The target is the sulfate transporter / antisigma-factor antagonist STAS from Candidatus Nitrosacidococcus.

Target sequence: MSYKIETTSTKNFKIIGVLTFDTVINAGEEGIDLFEFVNDIRVDLQEVTHIDSAGLVLLISWMRYARLRNKSLQFLNVSEKILALAKVSDLDQIIPFS

Starting nanobody, numbered sequentially along the chain: QVQLQESGGGLVQPGGSLRLSCAASGRTFGIRSMSWFRQAPGKEREFVATAAWDTGTTFYADSVQGRFTVSRDNAKNTVYLQMNSLKPEDTAVYYCAIKIRIGPDDYSYYWGQGTQVTVSS

Computed backbone of the complex, before any changes:
Amino acid sequence: MSYKIETTSTKNFKIIGVLTFDTVINAGEEGIDLFEFVNDIRVDLQEVTHIDSAGLVLLISWMRYARLRNKSLQFLNVSEKILALAKVSDLDQIIPFS
Amino acid sequence: QVQLQESGGGLVQPGGSLRLSCAASGRTFGIRSMSWFRQAPGKEREFVATAAWDTGTTFYADSVQGRFTVSRDNAKNTVYLQMNSLKPEDTAVYYCAIKIRIGPDDYSYYWGQGTQVTVSS
């Protein structure tokens, strides 16, 4: 359906809604645009309501972006649903959940 | 190929307000974001604020959070910076910058000429 990225007063980016095949291209590109001027990126996943394997690939792409730019990136408030999806997708060892 | 025109700078007293505008013309399809930077004499250019073009999501430097508001008008290819509660340390040349997608993972950045903002009593 749709997603939204809300920013807070610091380095926190809250992802709200859907991270699936239909949204990840737009969400991914917007994230990169917003992260450009931040060195310590915090991505809050508390309000992600739907995620699929494309959503996990998006999270990995943000980690890669941060690494290539010498930025730090943390995922916050990772749900059991996201952790379970990462495990069945063999990505739980790649994504640095907090 | 893209021209940026800033306006709205000037002299203002501490605590005052100014509104900057930046209009883009020329090859303007593919805009990803429009941003404001500033440079005070003897200092490096620093990030002030950005607006994501498609969604309008905004992000601010800590030094201006709560005092400055960025907005955009997509129909006019224009971004605005409303500056409230201005302080002498906000004195700088303010630059508009635009990020445009020119290919798959390829982007160009364009900068305006800048507009002077001076905050002094």

All structures and binding changes here are computational predictions, not experimental observations.

What happens when the binder's Arg101, in CDR3, is mutated to Ser? The modelled interface improves, and this variant becomes the parent sequence. Arg101 lay against the target's Glu29 in a salt bridge, whereas Ser holds no lasting contact. The binder's Arg32 and Tyr107 also lose their bonds to Glu29. Meanwhile Arg32 settles against the target's Asp33, and the binder's Thr50 and Phe59 meet the target's Phe37. That new packing may outweigh the lost bonds, though the contacts alone do not establish why.

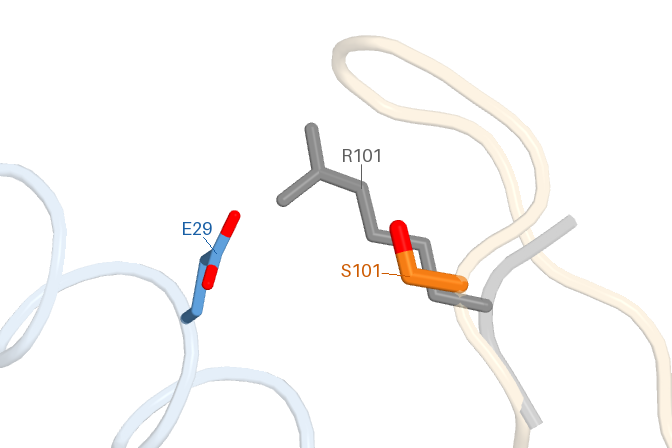
Arg101 to Ser beside the target's Glu29, with the old side chain in gray, the new one in orange and target residues in blue. The close-ups each come from a single predicted structure, whose polar contacts are dashed; the text goes by what most predictions agree on, which may be fewer bonds.

How does the binder fare with Ala52 to Lys, in CDR2? The modelled interface deteriorates sharply. Ala52 rested against Glu30 on the target's helix, but with Lys the model cannot place the binder reliably. A positive charge looks attractive beside an acidic helix, yet this site may be too enclosed for a charged group that needs water or a well-placed partner.

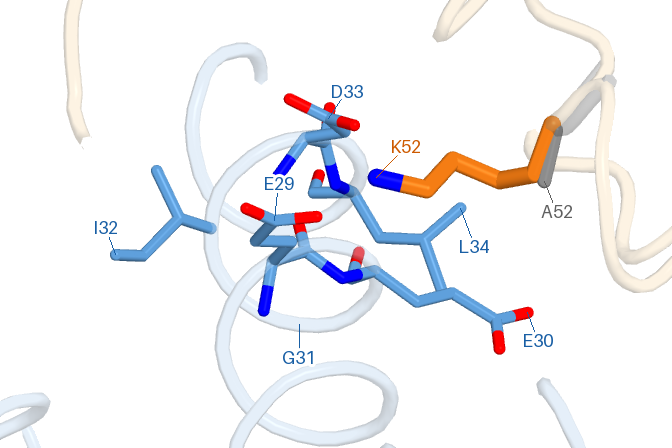
Ala52 to Lys, laid onto the parent's pose, with the target's Glu29 through Leu34.

And what of Ala52 to Met? The modelled interface improves, and Met52 joins the parent sequence. Where Ala reached only the target's Glu30, Met also lies against Asp33 and Leu34. Like Lys it is long and flexible, but it is uncharged, which probably lets it cover the leucine and the carbon stems of the acidic residues without the cost of burying another charge.

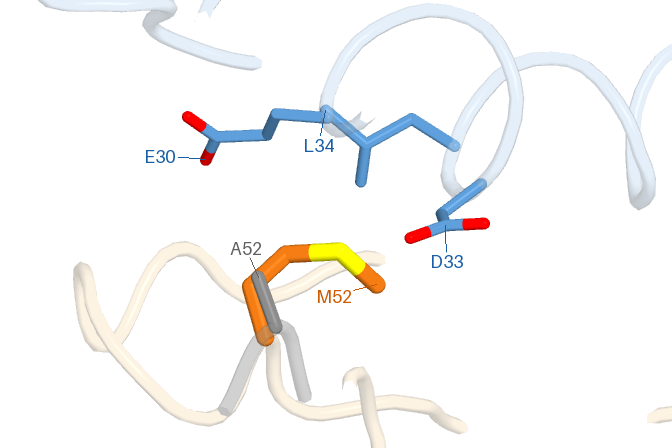
Ala52 to Met with the target's Glu30, Asp33 and Leu34.

What does Thr57 to Asn do, further along CDR2? Here the modelled interface deteriorates. Asn preserves threonine's hydrogen bonds to the target's Glu30 and the backbone of Ile5, but gives up the packing against Leu34, and the binder's Phe59 slips off the target's Thr7. Hydrogen bonding alone seems insufficient: threonine also offers a methyl group suited to a leucine neighbour.

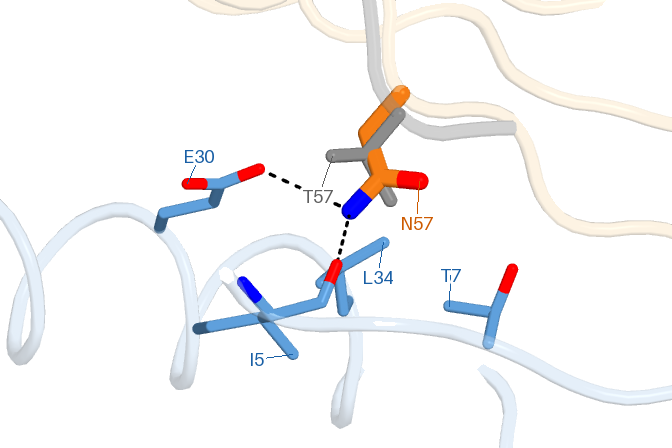
Thr57 to Asn with the target's Ile5, Thr7, Glu30 and Leu34.

What follows from Thr55 to Lys, in the same loop? The result is a large deterioration of the modelled interface. Thr55 both touched the target's Glu30 and hydrogen-bonded to it, while the Lys variant has no dependable binding position. Lysine could pair with glutamate in principle, but its charge sits at the end of a long chain and may overshoot a partner that a short hydroxyl reaches neatly.

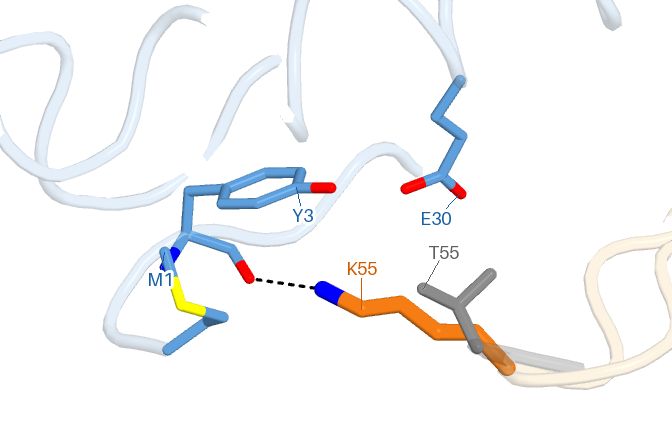
Thr55 to Lys with the target's Met1, Tyr3 and Glu30.

How about Lys99 to Tyr, in CDR3? The modelled interface deteriorates badly. Lys99 lay against the target's Asp33 and formed salt bridges with both Asp33 and Glu36. With Tyr, the prediction settles on no trustworthy complex. A neutral ring cannot balance those neighbouring negative charges, so this appears to be a place where a positive side chain is useful.

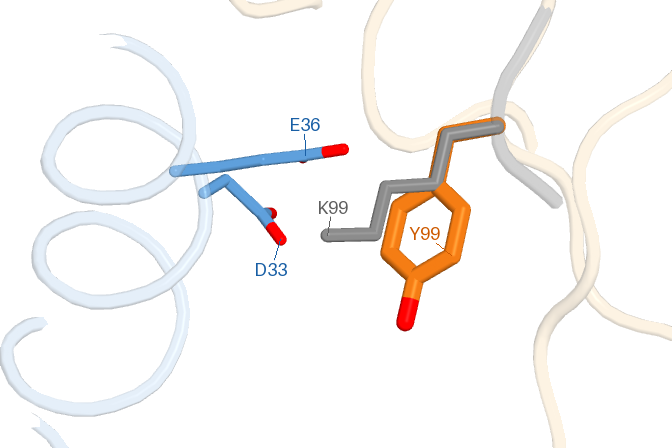
Lys99 to Tyr, laid onto the parent's pose, with the target's Asp33 and Glu36.

Moving to CDR1, what comes of Arg32 to Ser? Again the modelled interface deteriorates severely. The binder's Arg32 leaned on the target's Asp33 and made a salt bridge with it, and the Ser variant cannot be positioned with any certainty. Serine has neither the reach nor the charge, and either loss could matter.

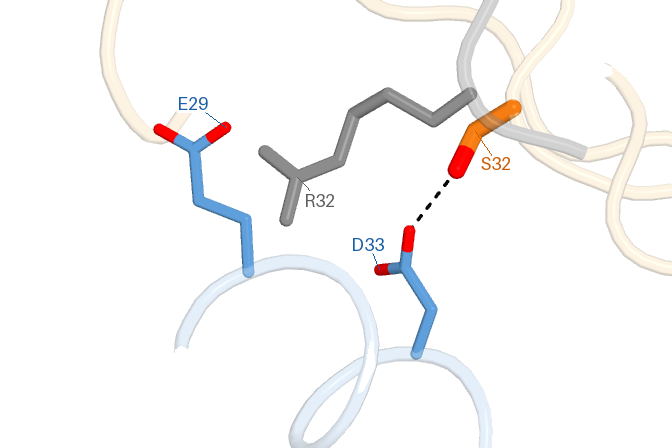
Arg32 to Ser with the target's Glu29 and Asp33.

Does Arg32 to Asn behave differently? No, the modelled interface deteriorates steeply here too, and the binder's placement stays uncertain. Asn is larger than Ser and can donate hydrogen bonds, but it cannot form a salt bridge with the target's Asp33. Polarity alone is apparently a poor substitute for arginine.

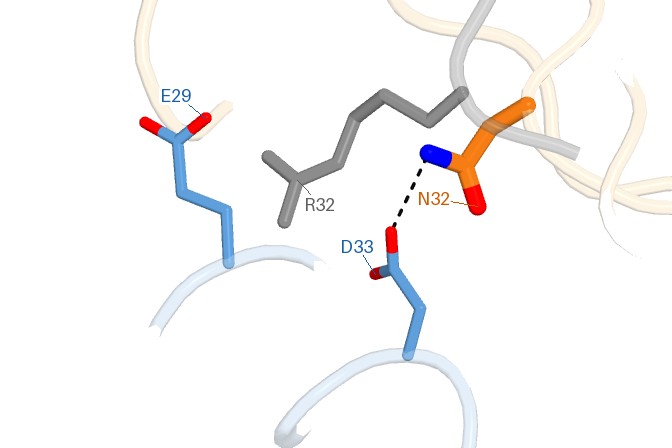
Arg32 to Asn with the target's Glu29 and Asp33.

What is the effect of Tyr109 to Pro, in CDR3? A marked deterioration of the modelled interface follows. Tyr109 rested on the target's Glu36 and hydrogen-bonded to it, while Pro makes no persistent contact. The binder's Lys99 also stops packing against the target's Asp33, and a new backbone hydrogen bond from the binder's Tyr60 to the target's Lys11 does not compensate. Besides removing the ring and hydroxyl, proline may distort the loop.

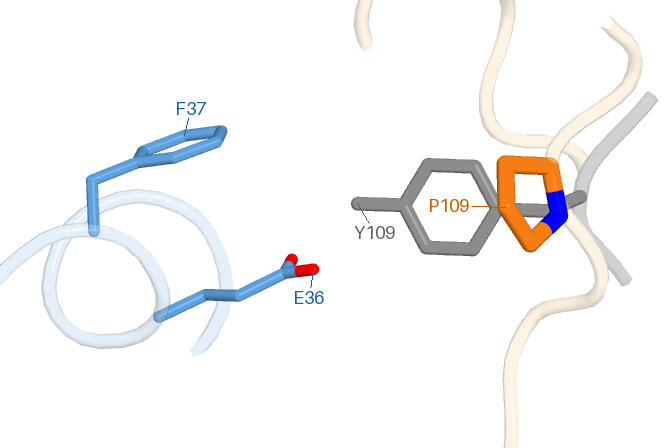
Tyr109 to Pro with the target's Glu36 and Phe37.

Back in CDR1, how does Arg32 to Tyr turn out? The modelled interface deteriorates greatly, leaving no reliable docking arrangement. Tyr offers bulk and a hydroxyl, but cannot reproduce the salt bridge to the target's Asp33. With small, medium and large neutral replacements all faring poorly, the likeliest reading is that this position needs positive charge on a long side chain.

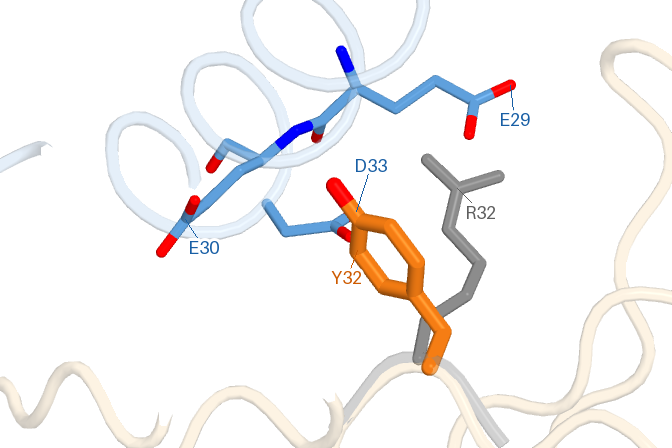
Arg32 to Tyr, laid onto the parent's pose, with the target's Glu29, Glu30 and Asp33.

What about the binder's next residue, with Ser33 to Tyr? The modelled interface improves, and the mutation is carried into the parent sequence. Ser had no regular contact with the target. Tyr lies across the target's Asp33, Glu36 and Phe37 and hydrogen-bonds to Glu36, so its ring and hydroxyl seem well matched to this partly aromatic, partly acidic patch.

Its neighbours adjust too. The binder's Arg32 regains its salt bridge with the target's Glu29, the binder's Ser35 meets the target's Phe37, and the binder's Lys99 shifts its packing from Asp33 to Glu36.

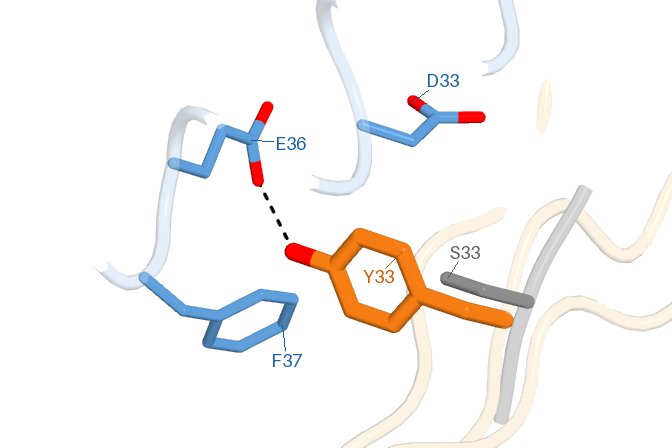
Ser33 to Tyr with the target's Asp33, Glu36 and Phe37.

Where does Phe59 to Tyr, in CDR2, lead? The modelled interface is essentially unchanged, and the parent sequence keeps Phe. Either ring sits against the target's Thr7, Phe13, Phe37 and Val38, although Tyr loses touch with Lys11. The added hydroxyl finds no hydrogen bond with the target, which suggests that the shared aromatic ring does the work.

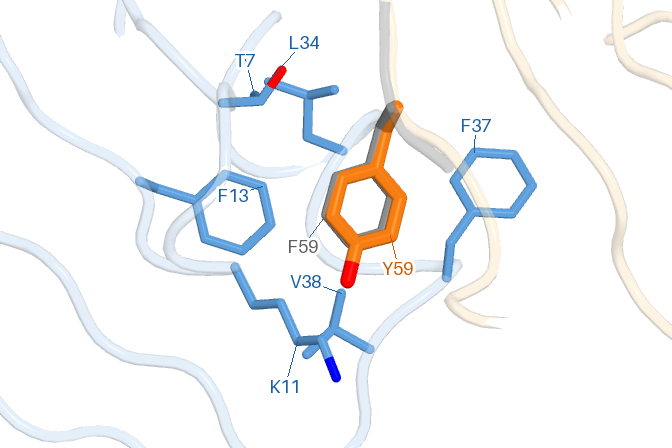
Phe59 to Tyr with the target's Thr7, Lys11, Phe13, Leu34, Phe37 and Val38.

How does Met52 to Pro play out in CDR2? The modelled interface deteriorates heavily. Met spanned the target's Glu30, Asp33 and Leu34, whereas the Pro variant yields no credible bound arrangement. Shortness cannot be the whole explanation, since Ala was tolerated here. Proline also restricts the backbone and removes its amide hydrogen, which may upset the loop carrying the binder's Thr55 and Thr57.

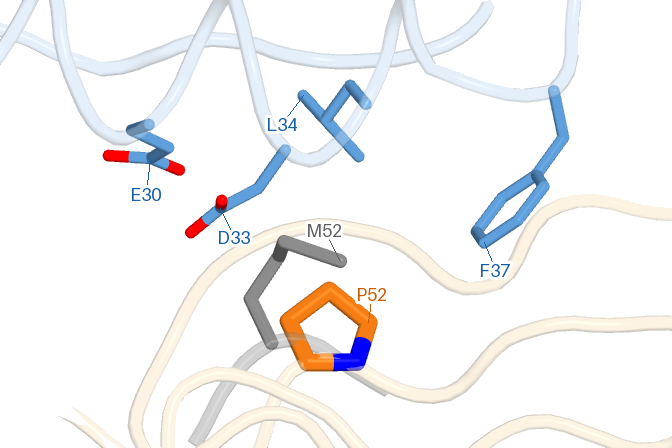
Met52 to Pro with the target's Glu30, Asp33, Leu34 and Phe37.

What if the binder's Tyr33 is mutated to Val? The deterioration of the modelled interface is large. Val still touches the target's Asp33 but no longer reaches Glu36 or Phe37, and the binder's Ser35, Thr50 and Phe59 all come away from the target's Phe37. The binder's Arg32 gains a hydrogen bond to the backbone of the target's Glu29, without making up the loss. The tyrosine ring probably helps hold the surrounding packing together.

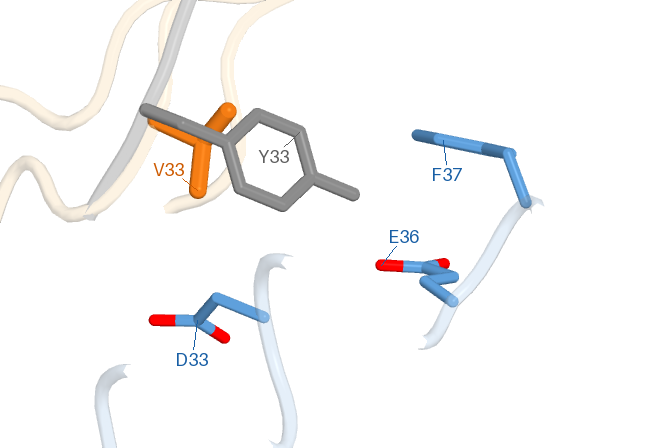
Tyr33 to Val with the target's Asp33, Glu36 and Phe37.

What does Thr50 to Phe bring to CDR2? The modelled interface deteriorates substantially. Thr touched only the target's Phe37, and the new ring reaches Asp33 and Leu34 as well. However, the binder's Tyr33 stops packing against the target's Glu36, while the binder's Ser35 and Phe59 lose the target's Phe37. The larger side chain seems to gain its contacts by crowding out its neighbours.

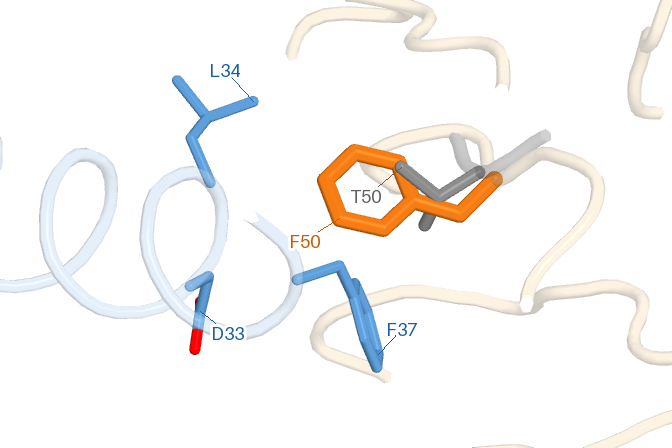
Thr50 to Phe with the target's Asp33, Leu34 and Phe37.

And how does the binder respond to Tyr33 to Ile? The modelled interface deteriorates drastically, and the model cannot say where the binder sits. Like Val, Ile lacks the flat ring that covered the target's Asp33, Glu36 and Phe37, and the hydroxyl that bonded to Glu36. Since the earlier Ser still allowed a defined complex, branching close to the backbone may be an additional problem.

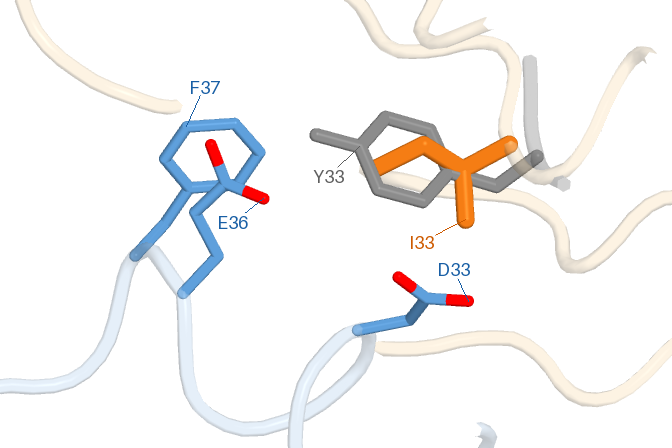
Tyr33 to Ile with the target's Asp33, Glu36 and Phe37.

The best design overall combines Arg101 to Ser, Ala52 to Met and Ser33 to Tyr. Its modelled interface improves greatly on the starting one and is predicted with confidence.

Final sequence: QVQLQESGGGLVQPGGSLRLSCAASGRTFGIRYMSWFRQAPGKEREFVATAMWDTGTTFYADSVQGRFTVSRDNAKNTVYLQMNSLKPEDTAVYYCAIKISIGPDDYSYYWGQGTQVTVSS

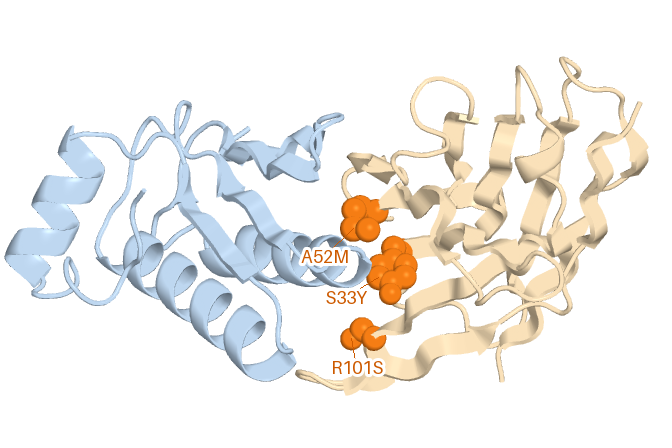
The whole final complex, with the target in pale blue, the binder in pale orange and side chains that differ from the start as orange spheres.

So what does this target want from a binder? Along its acidic helix, the predictions favor selectively placed positive charges: the binder's Arg32 facing Glu29 and Asp33, and Lys99 facing Asp33 and Glu36. They also favor tyrosines at binder positions 33 and 109, each lying against the target's Glu36 and hydrogen-bonding to it. In CDR2, they favor a flexible, uncharged Met52 over the target's Glu30, Asp33 and Leu34, with short threonines at 55 and 57 bonding to Glu30.

The target's Phe37 is the hydrophobic centre, surrounded by the binder's Tyr33, Ser35, Phe37, Phe47, Thr50 and Phe59. There the predictions favor a small residue at 50 and an aromatic ring, Phe or Tyr, at 59. At the edge, the binder's Thr58, Asp62 and Gln65 meet the target's Thr7, Lys11 and Ser9 respectively, though their importance is untested.

The predictions argue against neutral replacements at binder positions 32 and 99, Val or Ile at 33, a bulky ring at 50, Asn at 57, and proline at 52 or 109. Nor do they reward positive charge simply because the helix is acidic: Lys at 52 or 55 is strongly disfavored, and Ser is preferred to Arg at 101.